Antibody variants against the RelE toxin

The binder covered a surface of RelE, the toxin of the bacterial RelE/RelB toxin-antitoxin system, made of a long helix rich in basic residues, a hydrophobic patch between that helix and the neighboring strands, and a glycine-rich loop.

Target sequence: MLTTITELPEYIKRADSLLTDFERRAVIDYLAEHPLAGDVMEGTGGIRKLRWGRGSKGKSGGVRVIYYYHDQRIPLYLLTMFGKGERANLSKADRNALSRLVSILVRTALEVNHG

Starting antibody Fv: VH: EVQLVESGGGLVQPGGSLRLSCAASGFTFDDYAMNWVRQAPGKGLEWVGEIVEYLGLLTTHYAESVKGRFTISRDDSKNSLYLQMNSLKTEDTAVYYCAREPLGLGFFFVPVSGDFPWGQGTTVTVSS VL: DIVMTQTPLSLSVTPGQPASISCKSSQSVTVDDIESHLNWVLQKPGQSPQRLIYEGSDRASGVPDRFSGSGSGTDFTLKISRVEAEDVGVYYCMQSYVGLTFGQGTKLEIK

Predicted starting complex, target first:
């Protein structure tokens, strides 16, 4: 399955803060091959959460990669990332905003004549 | 206190152009999507378009009735929203409101509950 | 585009009596059966619009509890338990899922 990956600006900012360059590439490579690996976050319209391991010592949990995958007609969107101890759950407002973002991404990405 | 003040309305002939402004104060302007909504005399509310920044992605969307003729922009350094209207038609005659999106657009921001602030509107009349 | 259809378009109510307004959308505005992008907006005579209800049922700040919203998917209802003179105006349902789209409006008048 060929999957184009697009990093949104927030994801880039978070990844620069939370991951090494090697780990950042590893996430991209993994999701390019396994776009459905993350769990769907309820109420978001298909946004997924993937737990990603960090560091050899295991003292902190992994990061959680937040992404959207519709199908191969549009890019897999890397939206944001949380480290351990950050925003453990999405608020109602966050789910509302994310579901609206999904509608924007799909509308923008799909050609009108593909219906 | 949140305030939105529209300006730039006036009388213009069909085919003309007009630029509306919306000055925002009382909130962190950068954190919110902004909308233009209009109301023709004696008619209901009609969405014109939006300018949205979420997770660093900046997009604009427009109603079909104005697409290609109207352009929404923002200047965050001046806390201002703009609507450039070109190729105006008589059916564009309306009061134009700016409105702030009620939800802040970021994972680290919790929106102020319940608010969907609107300005007082500026009147555009397109007539020969 | 999502079409919003309101009924009734006009409502005349004796003060103290209840009122109910229906809104239907051409497609679901509730994501995953839990995230509704449905709002109710009031425009009082000579004033800018103000939001009463968001997320289908949540009251905006300062909105009296006599206003309640319900529904999901394509069918939503605004109820006013006891209409007061200050409630006159035009009520709009508005979806905020794909752009913004308004219903035709329901004009509420006091009998």
């Amino acid at each position: 399955m060929l999957t184009t990956i697009t990093e949104l600006p927030e994801y880039i900012k978070r990844a620069d803060s939370l991951l090494t360059d090697f780990e950042r590439r590893a996430v991209i490579d993994y999701l390019a091959e396994h776009p459905l690996a993350g769990d769907v976050m309820e109420g978001t319209g298909g946004i997924r959460k993937l737990r990603w391991g960090r560091g050899s010592k295991g003292k902190s949990g992994g990061v959680r990669v937040i992404y959207y995958y519709h199908d191969q007609r549009i890019p897999l969107y890397l939206l944001t990332m949380f480290g351990k101890g950050e925003r453990a759950n999405l608020s109602k407002a966050d789910r509302n905003a994310l579901s609206r973002l999904v509608s924007i991404l799909v509308r923008t990405a799909l050609e009108v004549n593909h219906g | 206190e949140v305030q939105l003040v529209e300006s730039g309305g006036g009388l213009v002939q069909p085919g003309g152009s007009l630029r509306l402004s919306c000055a925002a104060s009382g909130f962190t302007f950068d954190d919110y999507a902004m909308n233009w909504v209009r109301q023709a005399p004696g008619k209901g509310l009609e969405w014109v378009g939006e300018i949205v920044e979420y997770l660093g992605l900046l997009t604009t969307h427009y109603a079909e009735s104005v697409k290609g003729r109207f352009t929404i922009s923002r200047d965050d350094s001046k806390n201002s929203l703009y609507l450039q209207m070109n190729s105006l038609k008589t059916e564009d005659t309306a009061v134009y409101y700016c409105a702030r999106e009620p939800l802040g657009l970021g994972f680290f921001f919790v929106p102020v509950s319940g608010d969907f602030p609107w300005g007082q509107g500026t009147t555009v009349t397109v007539s020969s | 585009d999502i079409v919003m259809t309101q009924t009734p378009l006009s409502l005349s109510v004796t003060p103290g009596q209840p009122a109910s307004i229906s809104c239907k959308s051409s497609q679901s505005v509730t994501v995953d059966d839990i995230e509704s992008h449905l709002n109710w907006v009031l425009q009082k005579p000579g004033q800018s619009p103000q939001r009463l209800i968001y997320e289908g049922s949540d009251r905006a700040s300062g909105v009296p509890d006599r206003f309640s919203g319900s529904g999901s998917g394509t069918d939503f209802t605004l109820k006013i338990s006891r209409v007061e003179a200050e409630d006159v105006g035009v009520y709009y349902c508005m979806q905020s899922y794909v752009g913004l789209t308004f219903g035709q409006g329901t004009k509420l008048e006091i009998k």

Nothing was tested in the lab: the structures were predicted, and binding changes were judged from a model's rating of the interface. Antibody residues are labelled heavy or light, and all others belong to RelE. Numbering runs sequentially along each chain. Each design was built on and compared with the reference, the best design up to that point.

1. The light chain took D to T at position 32 and S to D at position 96. Light D32 had hydrogen-bonded to the backbone of G43, T44 and G45, while light S96 only grazed R100. Computed binding went down, and no reliable pose emerged. Threonine may have been a poor substitute for a carboxylate against that loop, but the edits were not separated.

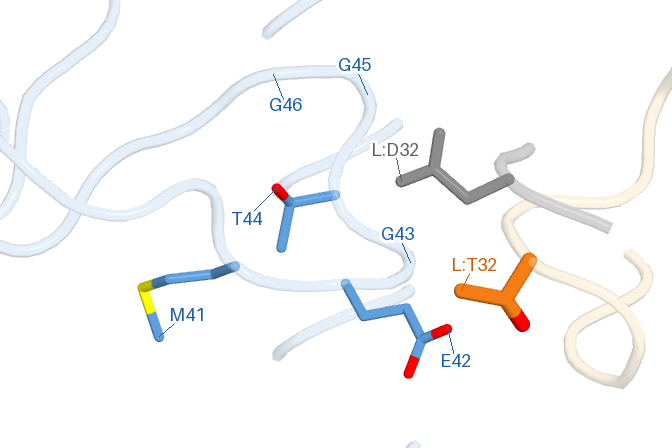
Light D to T at position 32 near target G43, T44 and G45, with the old side chain gray, the new one orange and target residues blue. Throughout, dashed lines are the polar contacts of just the one model drawn; some don't hold up in repeat predictions, and the text doesn't count them.

2. This design combined heavy V to A at position 52, heavy F to H at position 108 and light Y to P at position 97. The old residues had touched I104, R87 and S103, respectively. The calculation disfavored the set and left its placement uncertain. Reduced hydrophobic packing or a proline-distorted CDR-L3 could have been responsible.

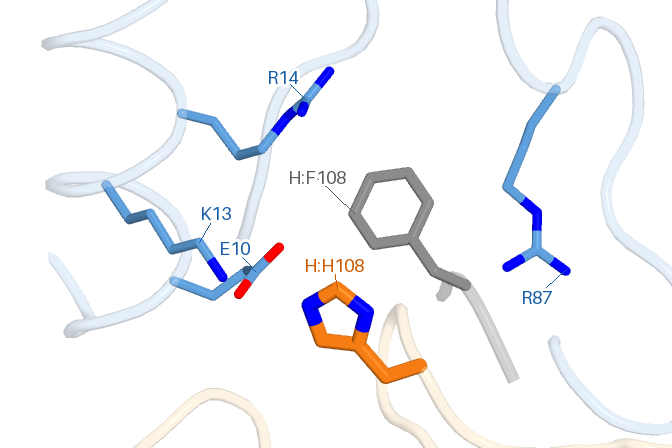
Heavy F to H at position 108, with target E10, K13, R14 and R87.

3. The single edit was heavy G to W at position 56, where glycine had just brushed P9. Computed binding was essentially unchanged, so the reference stayed. Tryptophan lay against L8 and P9, but heavy L55 lost its packing on E10 and L79, suggesting that gains and losses cancelled.

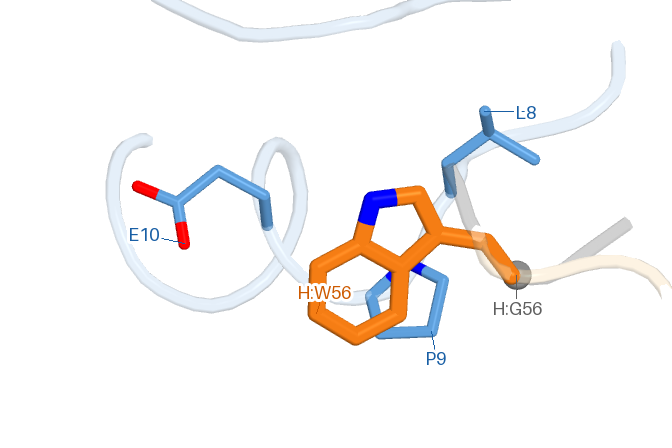
Heavy G to W at position 56, beside target L8, P9 and E10.

4. The light chain received D to Y at position 32 and E to K at position 35. The aspartate had held the glycine-rich loop, and the glutamate had formed a salt bridge with R95. The pair was predicted to impair binding. No dependable pose was available, but crowding at the loop and charge repulsion from R95 were both plausible.

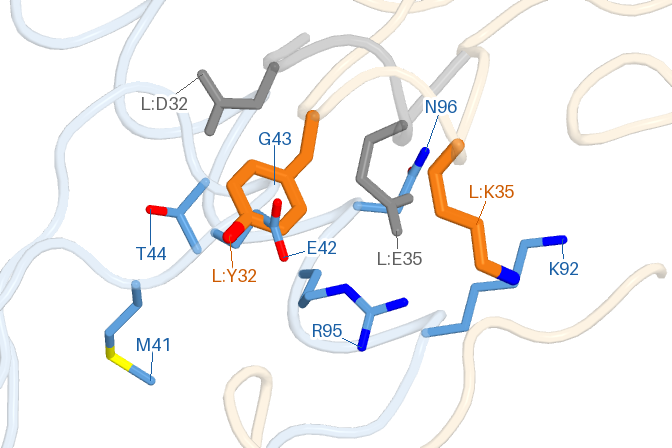
Light D to Y at position 32 and E to K at position 35, with target G43, K92 and R95.

5. The edits were light D to S at position 58, which had paired with K92, and light Y to L at position 97, which had packed against S103 and bonded to it through the backbone. Computed binding went up, making this the reference. Leucine kept those contacts and added a backbone hydrogen bond to R100. Serine made no stable contact, and K92 paired with light E35 while losing light E55. CDR-L3 may have seated better, though neither edit was isolated.

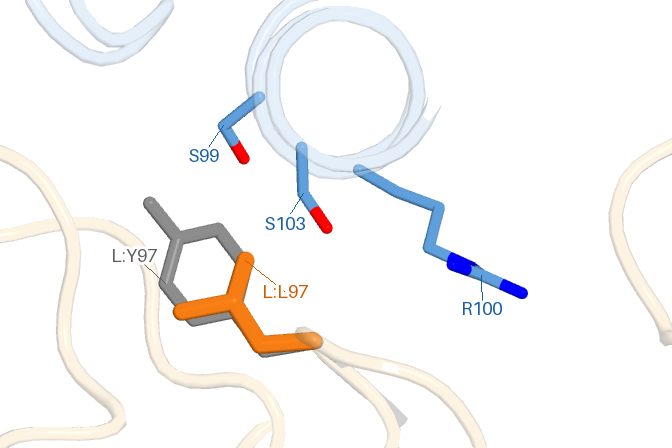
Light Y to L at position 97, with target S99, R100 and S103.

6. Heavy E to A at position 101 came with light D to H at position 32. These acids had engaged R100 and the glycine-rich loop, respectively. The calculation strongly disfavored the design and found no convincing pose. Removing carboxylates from two separate polar sites probably cost too much.

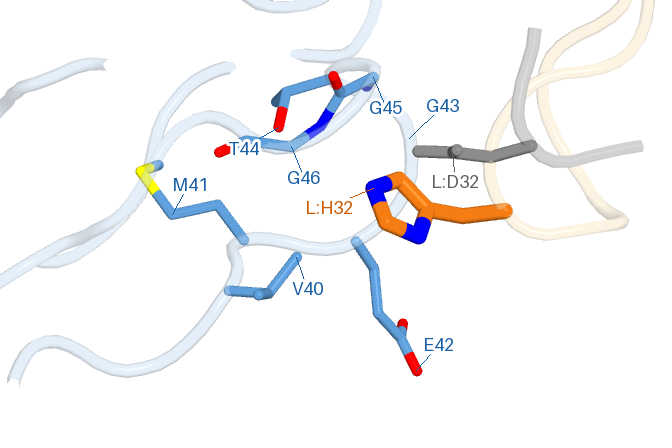
Light D to H at position 32, by the target stretch from V40 to G46.

7. Heavy L to I at position 55 was paired with light I to Y at position 34. Heavy L55 had touched L8, E10 and L79 and shared a backbone hydrogen bond with E10, while light I34 had rested on E42 and G43. Computed binding fell sharply, with no trustworthy pose. Branching close to the backbone may have disturbed CDR-H2, or tyrosine may have been too bulky.

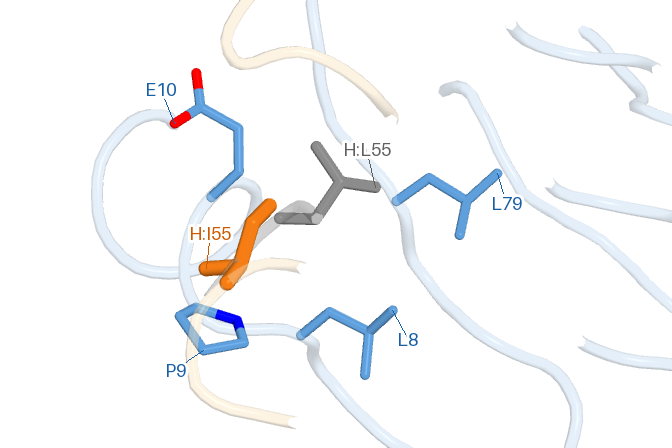
Heavy L to I at position 55, among target L8, P9, E10 and L79.

8. The edits were heavy E to A at position 50, heavy V to A at position 52 and light I to E at position 34. The old residues had, in order, paired with R100, packed against I104, and covered E42 and G43. The set was predicted to impair binding severely. The pose was unresolved, but a lost salt bridge, thinner packing and an acid beside E42 could each have contributed.

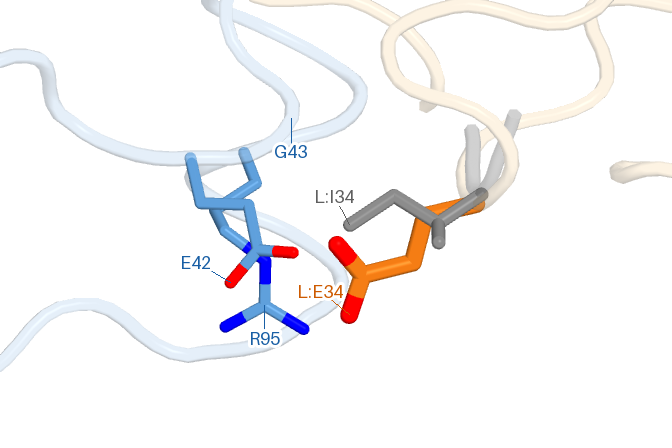
Light I to E at position 34, with target E42, G43 and R95.

9. Heavy Y to R at position 54 replaced a ring that had leaned on L101. The calculation strongly disfavored it. No reliable complex emerged, and the contacts did not explain why arginine was so costly in this sequence.

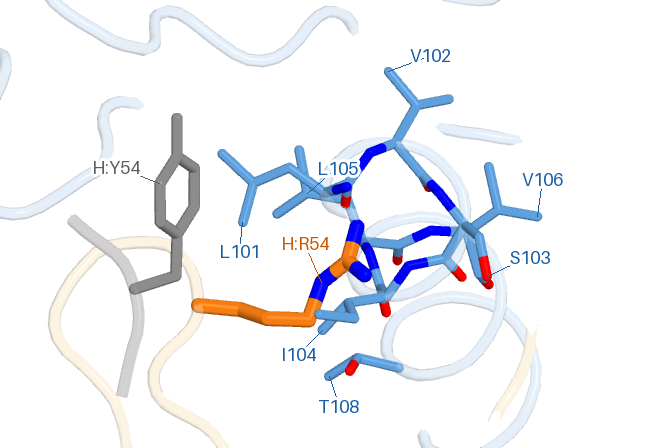
Heavy Y to R at position 54, with target L101, I104 and L105.

10. This design carried heavy F to Y at position 109, light S to N at position 36 and light L to Y at position 97. Heavy F109 had touched D94, light S36 had bonded to N96, and light L97 had engaged R100 and S103. Computed binding held about level, and the edits were dropped. Heavy Y109 only skimmed R87, while the backbone bonds to N96 and S103 survived, perhaps because they depended little on these side chains.

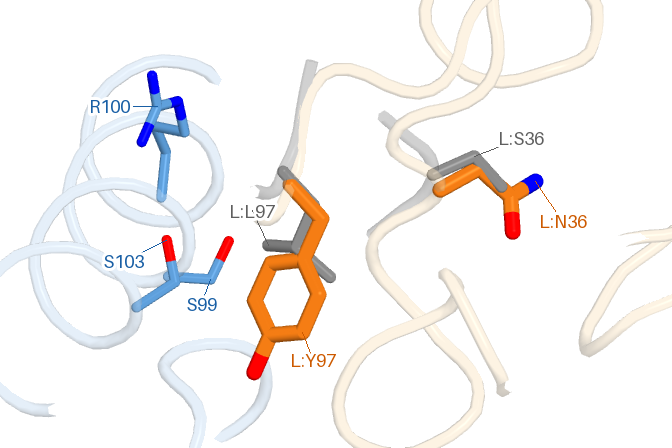
Light L to Y at position 97 and S to N at position 36, with target S99, R100 and S103.

11. Heavy F to T at position 109 accompanied light E to V at position 35. The phenylalanine had packed against D94, and the glutamate's contacts had included salt bridges with K92 and R95. The calculation favored the pair, which became the reference. Valine still touched G43, R95 and N96, so those bridges appeared dispensable. Threonine had no lasting contact, but heavy F108 gained R87, L90 and D94, possibly because its smaller neighbor left room.

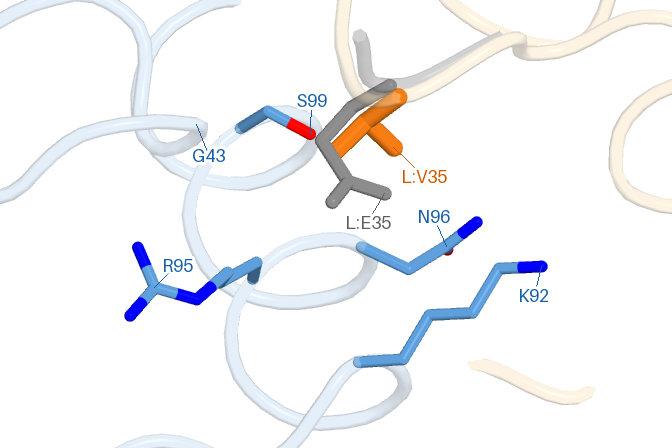
Light E to V at position 35, with target G43, K92, R95 and N96.

12. The heavy chain took V to Y at position 52, which had touched I104, and F to P at position 108, which had lain against F82, R87, L90 and D94. Computed binding dropped steeply, and the pose became uncertain. Proline probably sacrificed broad aromatic packing, and tyrosine may not have fitted the valine's space.

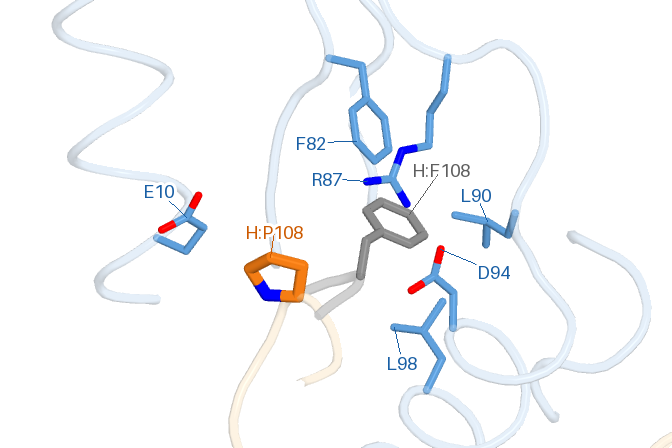
Heavy F to P at position 108, with target F82, R87, L90 and D94.

13. Heavy L to V at position 57 was combined with light L to E at position 97. The leucines had contacted L8 and S103, respectively. This was predicted to impair binding greatly and gave no credible pose. Valine may have fallen short of L8, or glutamate may have been costly to bury against the helix.

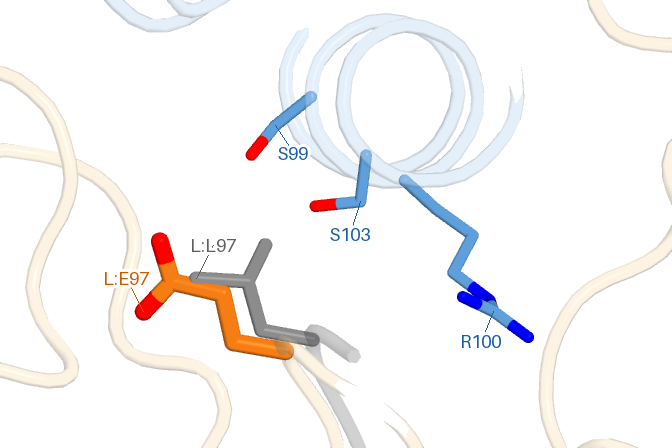
Light L to E at position 97, with target S99, R100 and S103.

14. Heavy T to N at position 109 changed a residue with no consistent target contact. The edit was predicted to improve binding and entered the reference. Asparagine's backbone hydrogen-bonded to D94, heavy F107 reached L90, and heavy F108 gained A88 while leaving D94. Since the bond came from the backbone, the side chain probably acted through the shape of CDR-H3.

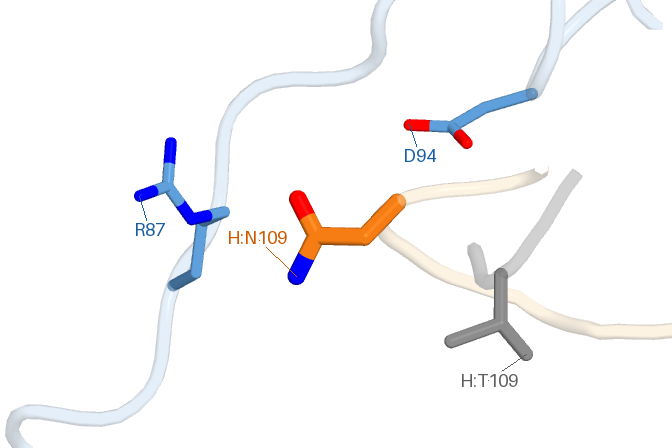
Heavy T to N at position 109, with target R87 and D94.

15. The edits were heavy Y to R at position 54, heavy L to M at position 103 and light S to D at position 58. The tyrosine had contacted A97 and L101, the leucine N96, and the serine nothing steadily. Computed binding rose, and all three were carried forward. Arginine kept the tyrosine's packing and its bond to the A97 backbone, methionine lay against A97 and R100, and aspartate restored a salt bridge with K92. Given design 9, arginine's effect seemed to depend on the surrounding sequence, and no single edit could be credited.

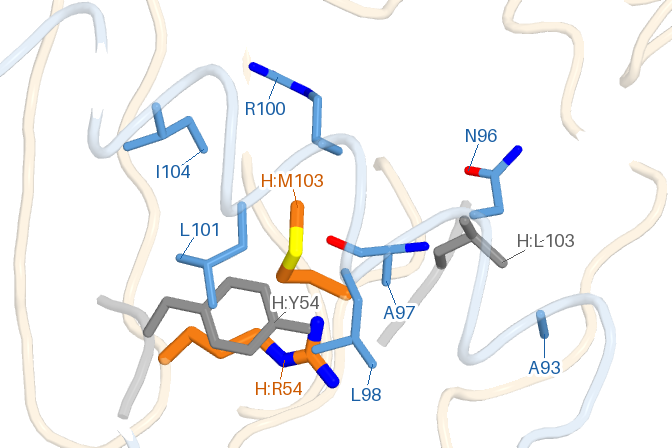
Heavy Y to R at position 54 and L to M at position 103, with target N96, A97, R100 and L101.

16. Heavy F to Y at position 107 added a hydroxyl to a ring nestled among M41, I47, I66, T80, F82, L90 and L98. The calculation heavily disfavored it. Tyrosine retained only F82 and L98, probably because this largely nonpolar pocket could not accommodate the polar group.

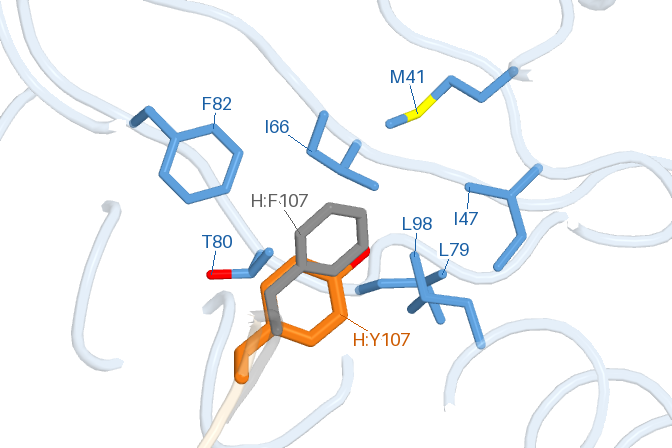
Heavy F to Y at position 107, among target M41, I47, I66, F82 and L98.

17. Light D to P at position 32 replaced the aspartate bonded to the backbone of G43, T44 and G45. Computed binding went far down, without a settled pose. Proline's side chain cannot accept those hydrogen bonds, and it may also have bent CDR-L1.

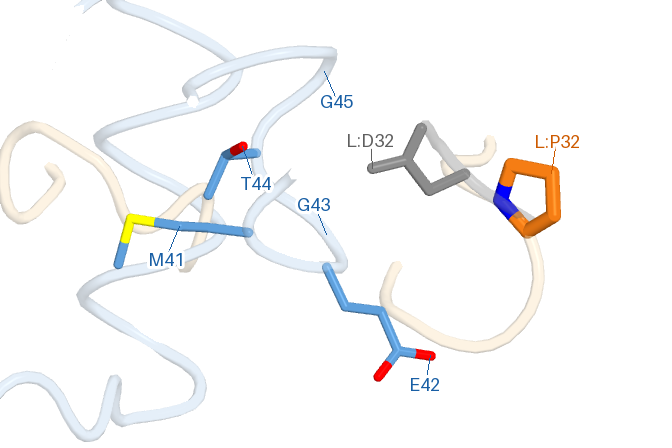
Light D to P at position 32, by target G43, T44 and G45.

Design 15 was the best overall, with predicted binding far better than that of the start.

Its sequence: VH: EVQLVESGGGLVQPGGSLRLSCAASGFTFDDYAMNWVRQAPGKGLEWVGEIVERLGLLTTHYAESVKGRFTISRDDSKNSLYLQMNSLKTEDTAVYYCAREPMGLGFFNVPVSGDFPWGQGTTVTVSS VL: DIVMTQTPLSLSVTPGQPASISCKSSQSVTVDDIVSHLNWVLQKPGQSPQRLIYEGSDRASGVPDRFSGSGSGTDFTLKISRVEAEDVGVYYCMQSLVGLTFGQGTKLEIK

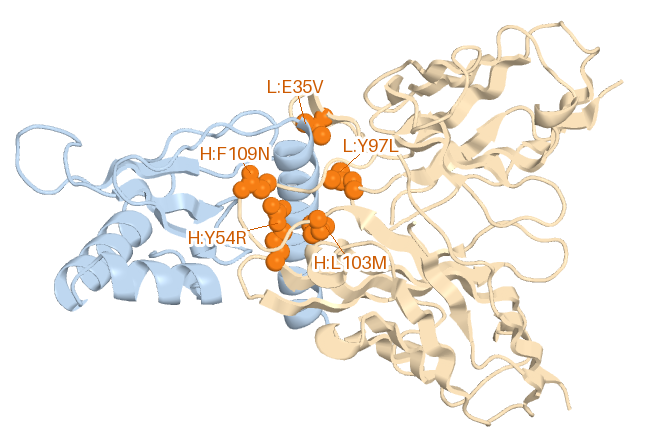
The whole final complex, with RelE pale blue, the antibody pale orange and side chains that differ from the start as orange spheres.

The predictions favored a binder that filled RelE's hydrophobic pocket with phenylalanine at heavy 107 and met the glycine-rich loop with aspartate at light 32. Every design replacing that aspartate was disfavored, although only proline was tested alone. At heavy 109, asparagine was favored over threonine. On the weaker evidence of combined edits, the calculation also favored keeping glutamates at heavy 50 and 101 against R100, phenylalanine at heavy 108, and aliphatic side chains at heavy 52, 55 and 57 and light 34. Light 97 accepted leucine or tyrosine, and light 35 did not need its charge.

The clearest things to avoid, by these predictions, were a hydroxyl on heavy 107 and proline at light 32. Designs with proline at heavy 108 or light 97, glutamate at light 34 or 97, or lysine at light 35 were also disfavored, always alongside other edits. Arginine at heavy 54 was accepted only once other residues had changed.